Our target was a nuclear transport factor 2 family protein from Actinomycetes, with this sequence: MCEGSGTVSVLDELVRMETEGWQALTTPSGADYYDEHLTANAMMAFPFGVMGREEAVESLRAGDPWASFEISEPQVVELTDDSAILVYRASAQREGAPAYTAVMTSVFVREDGRWLLAFHQQSPT

We began with this antibody Fv, its VH and VL each numbered sequentially: VH: EVQLQQSGPELVRPGASMKISCKASGYDDTDFVNNWVKQSHGKNLEWIGLIDDLLYFRSYNQKFKGKATLTVDKSSSTAYMELLSLTSEDSAVYYCARLIVDLTYGAKNAYWGQGTTLTVSS VL: QAVVTQESALTTSPGETVTLTCRSSTGADTSRHYVNWVQEKPDHLFTGLIGGTSNLYPGVPARFSGSLIGDKAALTITGAQTEDEAIYFCALKRNLKMVFGGGTKLTVL

Folding the sequences together gives this model.
């Protein structure tokens, strides 16, 4: 549906992108979403280490799917017409495990008319 | 003080599977990573892989993909490594090492298990 | 895959300062990524010494220190003691992968 294209905010676009990523990570093939949506020089910073693009995709592919997730309190900082930072809270749960909660930071850049993830960091709460 | 206790030595036949456990006692820091290491005949160390207890990401040395499977039971503070399709070349001492990490992305503390000797009979 | 190189053996005497080195085959990896140091004593006793290239773990004697010298990570023992006779491994952490060096056997005579 194209109805939101004239009024869709950067915040709405990036929340949609991030939600699609989380939804992909609820499936065994979720890493494929990131293999398509990361910039060539992307980095992911997790509490246990920093990974470049290839390592991040490999690690996501090896992980178990999330059973559920929730995104709340999203905020955007627009850096340029083609770059922005999304900050939000996430709560996610694996089958049989306590919920994981964190403040998430995702940096997006627009390349060839598409938003791509350039940087993602998780700060557990 | 955190201590890591590994399961005891094992003698197994070729082709079998076996699972090594690594249980932490004492106060656990929720920001740690469980590493597994192979040492053959008291010589070089080979990193097998890791699993974290927050996100359950797994990373493997390519050499051990398909050989080793890593899991964690956070409620019991126990990490596991299962080794598949054992051959005599899998005979070694296996260690778990729990790394406490921080914002510098290096380990700020490290604890090692006592080792588990695996002998695969011919 | 990177190869991490250490001296195979070094000999020192009590009271001397000795430096062990750790270098990656891929050039500046050692200066761009953190290096951990671990000590192996007889009967497979492993003790972590240094994390993040220079951070001394709690309980490790102050005579141990970690640093960078050019493109090498270095473990320095200032005033070596006889109980420091051991095998010392470095481990290069790059992203979520680790590579161990071959270990340096330190003899203290």
């Amino acid at each position: 549906m194209c109805e939101g294209s004239g009024t869709v905010s950067v915040l709405d676009e990036l929340v949609r992108m991030e939600t699609e990523g989380w939804q992909a990570l609820t499936t065994p093939s979720g890493a494929d979403y990131y293999d398509e949506h990361l910039t060539a020089n992307a980095m992911m910073a997790f509490p246990f280490g920093v990974m470049g693009r290839e390592e991040a995709v490999e690690s996501l592919r090896a992980g178990d799917p999330w059973a559920s997730f929730e995104i709340s309190e999203p905020q955007v900082v627009e850096l340029t017409d083609d770059s922005a930072i999304l900050v939000y809270r996430a709560s996610a749960q694996r089958e049989g495990a306590p919920a994981y909660t964190a403040v998430m930071t995702s940096v997006f850049v627009r390349e060839d008319g598409r938003w791509l993830l350039a940087f993602h960091q998780q700060s557990p709460t | 003080e955190v201590q890591l206790q590994q399961s005891g030595p094992e003698l197994v036949r070729p082709g079998a599977s076996m699972k090594i456990s690594c249980k932490a006692s004492g106060y656990d820091d929720t920001d740690f990573v469980n590493n597994w290491v192979k040492q053959s005949h008291g010589k070089n160390l080979e990193w097998i892989g890791l699993i974290d207890d927050l996100l359950y990401f797994r990373s493997y040395n390519q050499k051990f993909k398909g050989k080793a499977t890593l899991t964690v039971d956070k409620s019991s503070s126990t990490a596991y490594m299962e080794l598949l399709s054992l051959t005599s070349e899998d005979s070694a001492v296996y260690y778990c090492a729990r790394l406490i990490v921080d914002l510098t992305y290096g380990a700020k503390n490290a604890y090692w298990g006592q080792g588990t000797t695996l002998t695969v009979s011919s | 895959q990177a190869v991490v190189t250490q001296e195979s053996a070094l000999t020192t005497s009590p009271g001397e300062t000795v430096t062990l080195t750790c270098r990656s085959s891929t050039g500046a990896d050692t200066s761009r990524h953190y290096v951990n140091w671990v000590q192996e004593k007889p009967d497979h006793l492993f003790t972590g010494l240094i994390g993040g290239t220079s951070n001394l773990y709690p309980g490790v004697p102050a005579r141990f220190s970690g640093s960078l010298i050019g493109d090498k990570a270095a473990l320095t023992i200032t005033g070596a003691q006889t109980e420091d006779e051991a095998i010392y491994f470095c481990a290069l952490k790059r992203n979520l992968k680790m590579v161990f060096g071959g270990g340096t056997k330190l003899t203290v005579l």

Every structure and outcome here was computed rather than measured, with each change judged from the predicted interface.

Round one made the substitution VH L54K in CDR-H2. The starting design could not be placed reliably on the target, so the leucine's partners were unknown. L54K yielded a binder predicted to grip the target less firmly. Its placement was also uncertain, leaving no contacts to explain the loss, and the lysine was dropped.

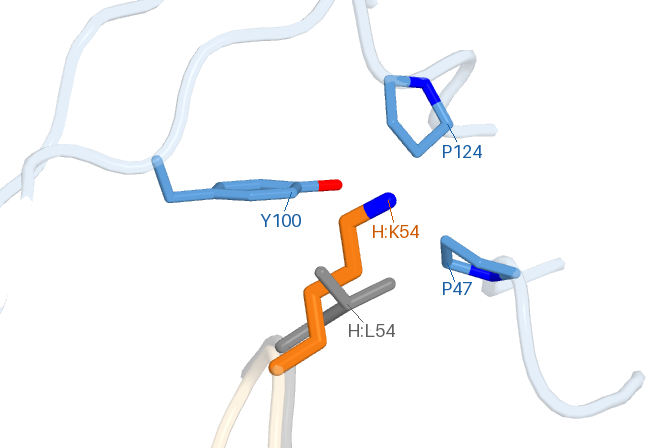
VH L54K with target Pro47, Tyr100 and Pro124, the old side chain in gray, the new in orange and target residues in blue. In every panel, a dashed line is a polar contact in that particular model; some don't hold up in repeat predictions, and the text doesn't count them.

Round two combined VH D52L and R58K, at CDR-H2 positions with no known partners. The predicted effect on the binder's hold: looser. One substitution removed a negative charge and the other conserved a positive one, but no dependable structure showed which mattered. The parent sequence, our best design so far, stayed unchanged.

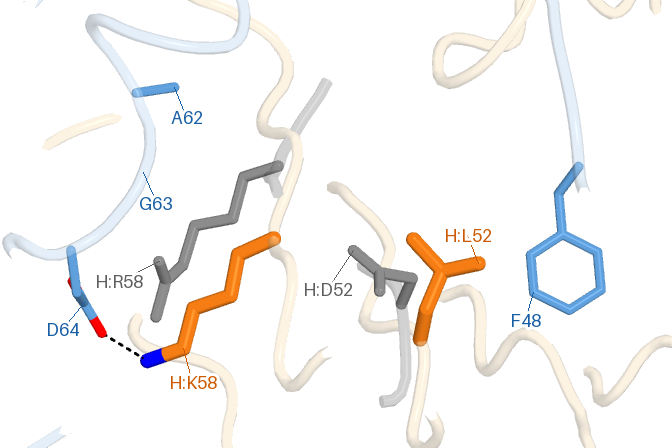
VH D52L and R58K with target Phe48, Ala62, Gly63 and Asp64.

Round three joined VH D52G and L54H to VL N95R in CDR-L3, again with the old contacts unknown. When these were modeled, the complex was destabilized. The binding geometry remained unresolved, and none was kept.

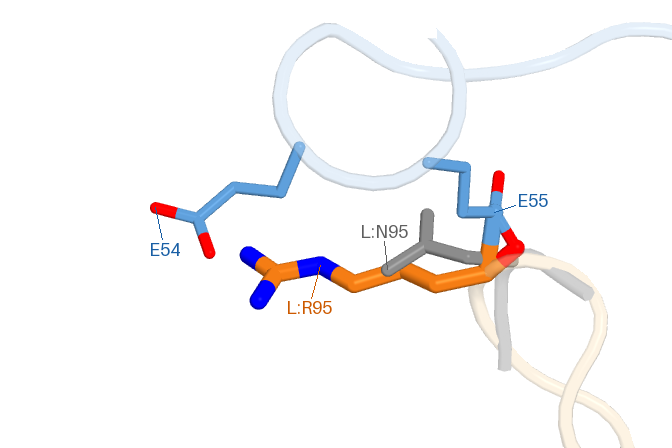
VL N95R with target Glu54 and Glu55, the old binder superimposed on the new pose.

Round four moved to CDR-H3 with VH Y105L, replacing a tyrosine whose position against the target was uncertain. This binder was predicted to grip about as firmly as the parent sequence. The leucine made no consistent target contact, suggesting that the position contributed little, and the tyrosine stayed.

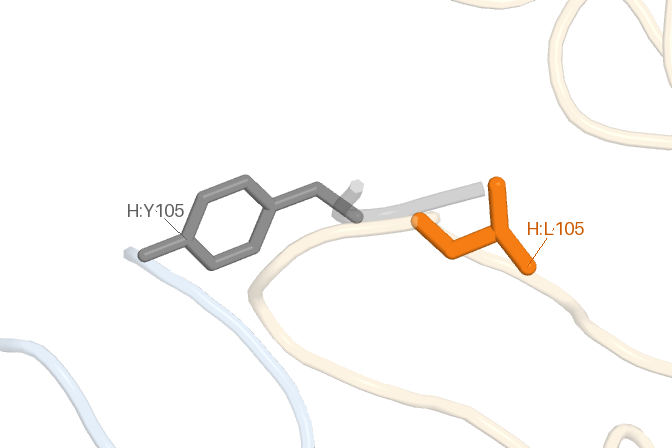
VH Y105L, the old binder superimposed on the new pose, with no target residue near enough to draw.

Round five returned to CDR-H2 with VH D52Y and Y56K, neither old residue having assignable contacts. The computed effect on the hold: looser. Without a trustworthy pose, the added ring and the added positive charge could not be judged separately, and both were discarded.

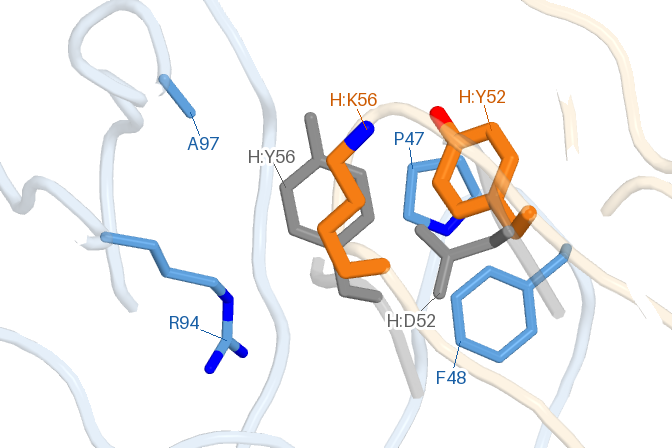
VH D52Y and Y56K with target Pro47, Phe48, Arg94 and Ala97.

Round six paired VH R58Q with Y105F, removing a charge and a hydroxyl whose partners, if any, were unknown. When the pair was modeled, the complex was destabilized. The structure was too uncertain to say why, and the parent sequence stood.

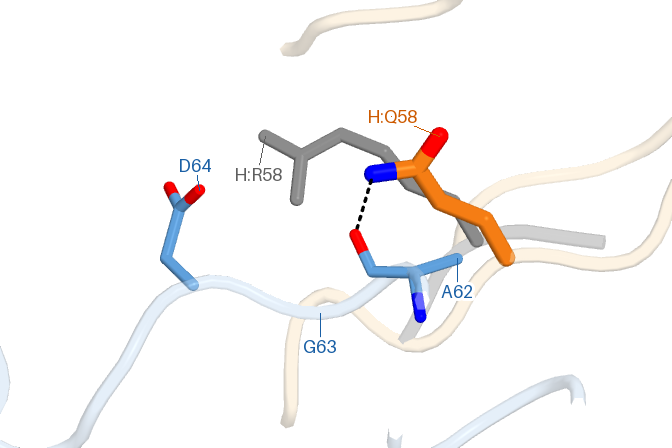
VH R58Q with target Ala62, Gly63 and Asp64.

In round seven, VH L55A trimmed a CDR-H2 leucine, its contacts still undefined, to a methyl group. That yielded a binder expected to grip less firmly. Lost hydrophobic surface was a plausible cause, though no settled pose supported it. The leucine was retained.

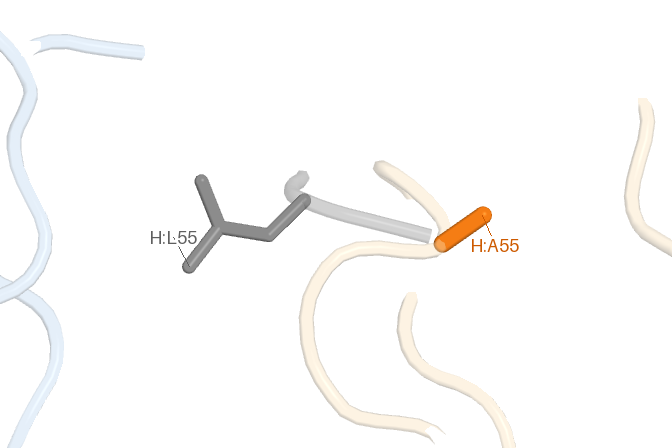
VH L55A, the old binder superimposed on the new pose, with no target residue within drawing range.

Round eight tried VH F57L in the same loop, where the phenylalanine had no established partners. The predicted effect on the hold: tighter. Now we had a pose to read, and in it VH Leu57 rested against target Phe46 and Met51, both on strands. A smaller, branched hydrophobic side chain probably fitted this nonpolar surface better than a flat ring. The variant became the parent sequence.

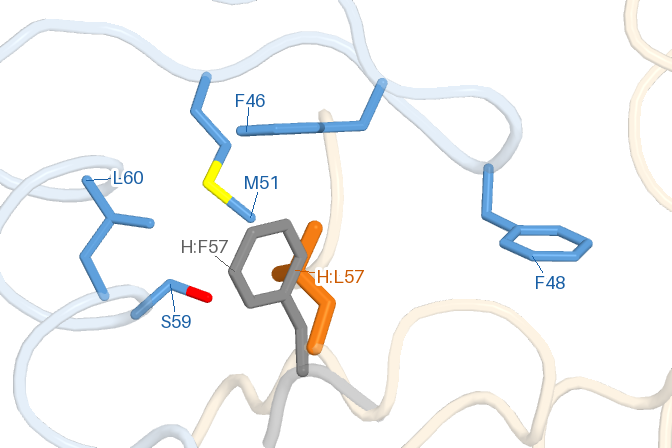
VH F57L with target Phe46, Phe48, Met51, Ser59 and Leu60.

Round nine brought VH D52N, L54F and L55I together with VL L96F. VH Asp52 had touched target Phe48, and VH Leu54 had met Pro47, Phe48 and Tyr100. VH Leu55 had lain against target Phe46, Pro47, Trp66 and Tyr100, its backbone hydrogen-bonded to Arg94, while VL Leu96 had covered Phe48, Gly49 and Met51. When the set was modeled, the complex was greatly destabilized, and the binder no longer had a reliable placement. The new rings may have crowded the area around target Phe48, but no substitution was tested alone. All were dropped.

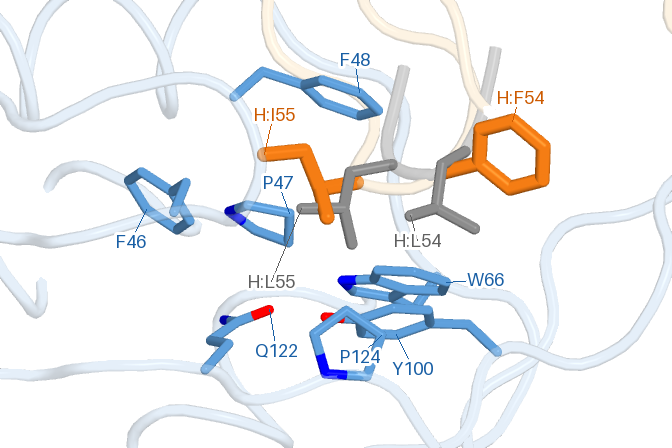
VH L54F and L55I, superimposed on the earlier pose, with target Phe46, Pro47, Phe48, Trp66, Tyr100, Gln122 and Pro124.

Round ten combined VH V101F in CDR-H3 with VL N95G and L96A in CDR-L3. The valine had touched target Phe48, the asparagine Val50, and the leucine Phe48, Gly49 and Met51. The resulting binder was predicted to grip more firmly than the parent sequence, and replaced it.

VH Phe101 reached target Pro47 as well as Phe48. VL Gly95 only grazed the surface, while VL Ala96 kept target Phe48 and Met51 and hydrogen-bonded through its backbone to Glu55. Elsewhere, VH Leu50 and Leu57 gained target Phe48, the latter also reaching Leu60, whereas VH Leu54 lost Pro47 and Phe48, and VH Leu55 lost Pro47. Smaller side chains may have let the CDR-L3 backbone approach more closely, though the credit belonged to the whole set.

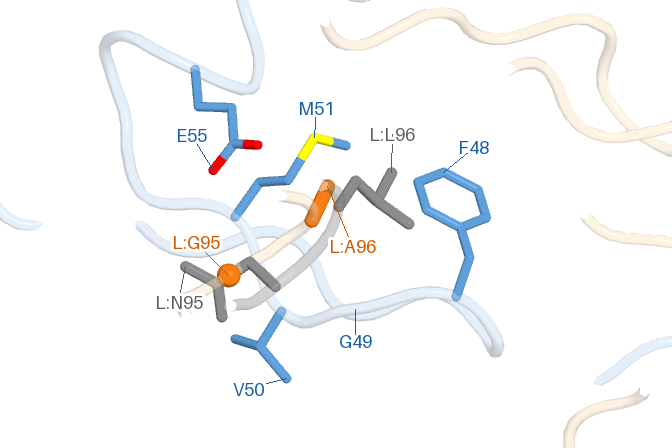
VL N95G and L96A with target Phe48, Gly49, Val50, Met51 and Glu55.

Round eleven tried VH L55I, L57I and R58W with VL K93M. VH Leu55 had contacted target Phe46, Trp66, Tyr100 and Gln122 and bonded to Arg94, and VH Leu57 had touched Phe46, Phe48 and Leu60. VH Arg58 had formed a salt bridge with target Asp64 and hydrogen bonds with Ser59 and the Ala62 backbone. VL Lys93 had hydrogen-bonded to the backbone of target Phe48. The computed effect on the hold: much looser.

VH Trp58 lay on target Ala62 and Gly63 and kept the backbone bond to Ser59, but the salt bridge and the Ala62 bond were gone. VL Met93 merely brushed target Phe48. Both isoleucines met target Phe46 and Phe48, although VH Ile55 lacked the contacts with Trp66, Gln122 and Arg94. Hydrophobic contact probably could not repay the lost polar bonds, and the set was discarded.

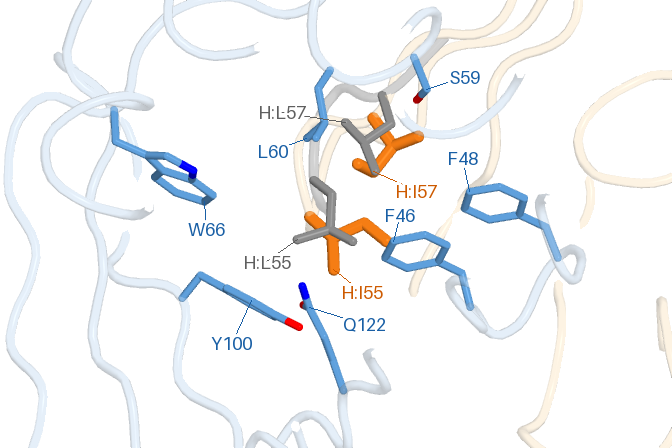
VH L55I and L57I with target Phe46, Phe48, Ser59, Leu60, Trp66, Tyr100 and Gln122.

Round twelve stayed within VH, with D52Y, L54P, L55I and L99Q. VH Asp52 had touched target Phe48, and VH Leu54 had touched Tyr100 and Pro124. VH Leu55 had the partners we just saw, and VH Leu99 had no consistent ones. When these were modeled, the complex was stabilized, and all four were carried forward.

VH Tyr52 spread across target Phe46, Pro47 and Phe48, and VH Pro54 met Tyr100. VH Ile55 retained target Phe46, Trp66, Tyr100 and the Arg94 bond, while VH Gln99 found no regular partner. VH Leu57 traded target Leu60 for Ser59, VL Ala96 lost Met51, and VL Lys97 lost its packing against Glu55. An aromatic ring plausibly suited this nonpolar patch better than a carboxylate. Yet D52Y and L55I had both appeared in losing combinations, so any benefit seemed to depend on the residues around them.

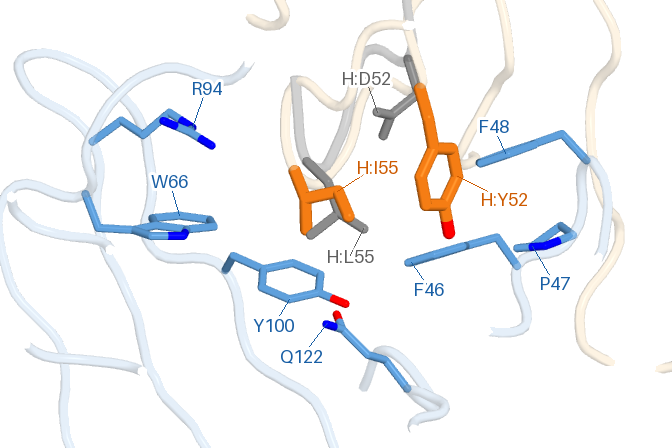
VH D52Y and L55I with target Phe46, Pro47, Phe48, Trp66, Arg94, Tyr100 and Gln122.

Round thirteen made the single substitution VH L57K, where leucine had sat against target Phe46, Phe48 and Ser59. It yielded a binder predicted to grip far less firmly, and no dependable pose remained. The likely cost was putting a charged group into a hydrophobic contact. The leucine stayed.

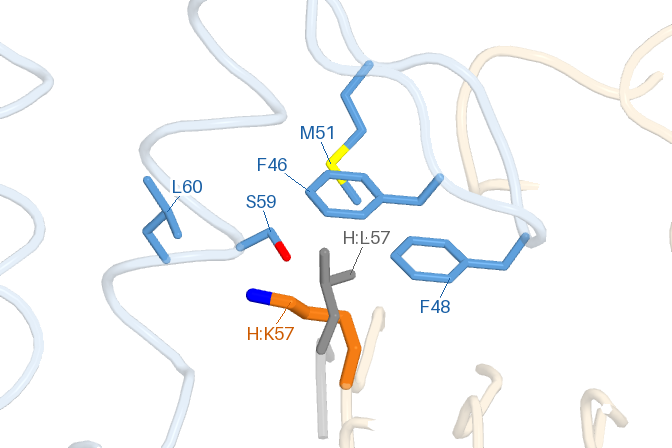
VH L57K with target Phe46, Phe48, Met51, Ser59 and Leu60.

Round fourteen paired VH L103Y in CDR-H3 with VL Y57F in CDR-L2. Neither old residue had consistently touched the target. The predicted effect on the hold: tighter. VH Tyr103 only skimmed target Pro124 and VL Phe57 had no lasting contact, so the contacts did not explain the gain. Both entered the parent sequence.

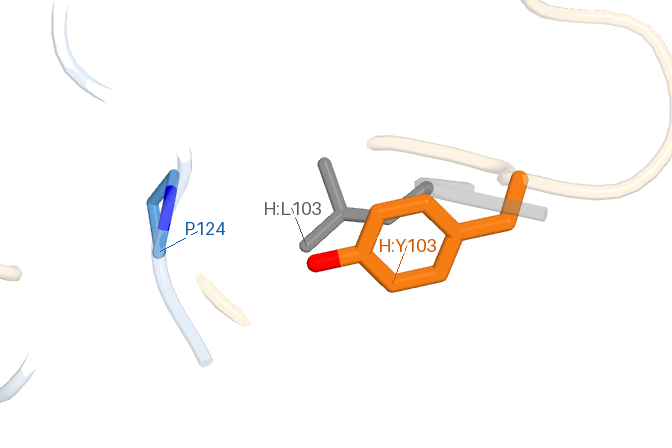
VH L103Y with target Pro124.

Round fifteen combined VH L57F and Y103I with VL G95D. VH Leu57 had rested on target Phe46, Phe48 and Ser59, VH Tyr103 had skimmed Pro124, and VL Gly95 had grazed Phe48, Gly49, Val50 and Glu55. When these were modeled, the complex was strongly destabilized.

VH Phe57 gained target Met51 but lost Phe46, and VH Ile103 made no persistent contact. VL Asp95 hydrogen-bonded to the backbone of target Gly52 but pressed against the similarly charged Glu55. VL Ala96 regained target Met51, while VL Lys97 lost its salt bridge to Glu58. Charge repulsion and a poorer fit at VH position 57 may both have contributed, and the parent sequence stood.

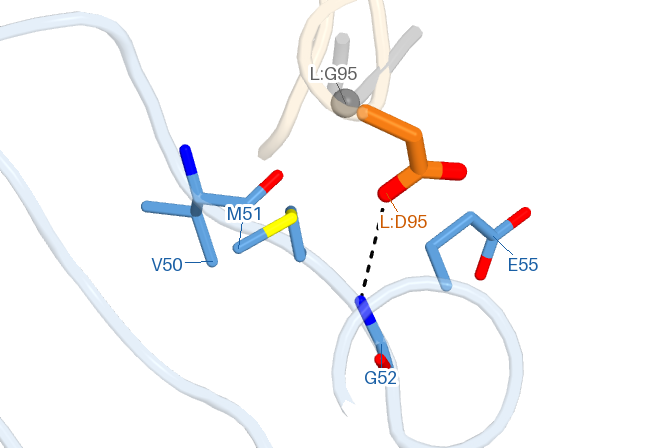
VL G95D with target Val50, Met51, Gly52 and Glu55.

The best design was therefore the one from round fourteen, with a confidently modeled interface and a predicted hold far better than at the start. It carried VH D52Y, L54P, L55I, F57L, L99Q, V101F and L103Y, along with VL Y57F, N95G and L96A.

Its sequence was: VH: EVQLQQSGPELVRPGASMKISCKASGYDDTDFVNNWVKQSHGKNLEWIGLIYDPIYLRSYNQKFKGKATLTVDKSSSTAYMELLSLTSEDSAVYYCARQIFDYTYGAKNAYWGQGTTLTVSS VL: QAVVTQESALTTSPGETVTLTCRSSTGADTSRHYVNWVQEKPDHLFTGLIGGTSNLFPGVPARFSGSLIGDKAALTITGAQTEDEAIYFCALKRGAKMVFGGGTKLTVL

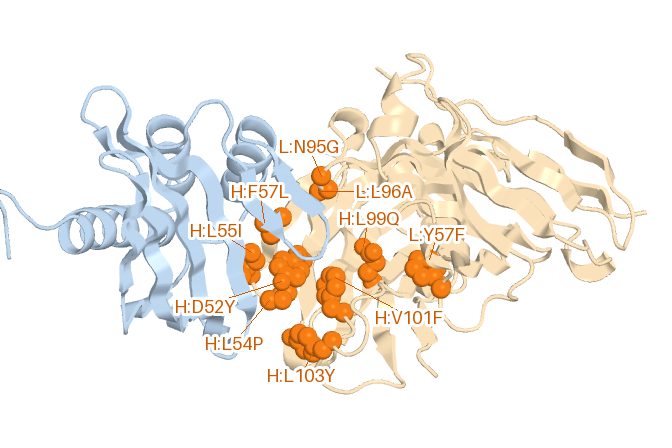
The whole final complex, with the target in pale blue, the binder in pale orange and side chains that differ from the start as orange spheres.

So what did this target want? The predictions favored hydrophobic cover over its Phe46, Pro47 and Phe48, supplied by aromatic VH Tyr52 and Phe101 and aliphatic VH Val33 and Leu57. VH Pro54 and Ile55 extended that cover to target Tyr100, with the isoleucine also reaching Trp66. Single substitutions gave the clearest evidence: leucine outperformed phenylalanine and lysine at VH 57, and alanine at VH 55. The other preferences rested on grouped changes and modeled contacts.

Around that core, the predictions favored positive side chains, with VH Arg58 facing target Asp64, VH Lys65 and VL Lys97 facing Glu58, and VL Lys93 bonding to the Phe48 backbone. They also favored small residues at VL 95 and 96. They argued against lysine at VH 57 and, more tentatively, against large rings at VH 54 and VL 96, nonpolar replacements for VH Arg58 and VL Lys93, and an acidic side chain beside target Glu55.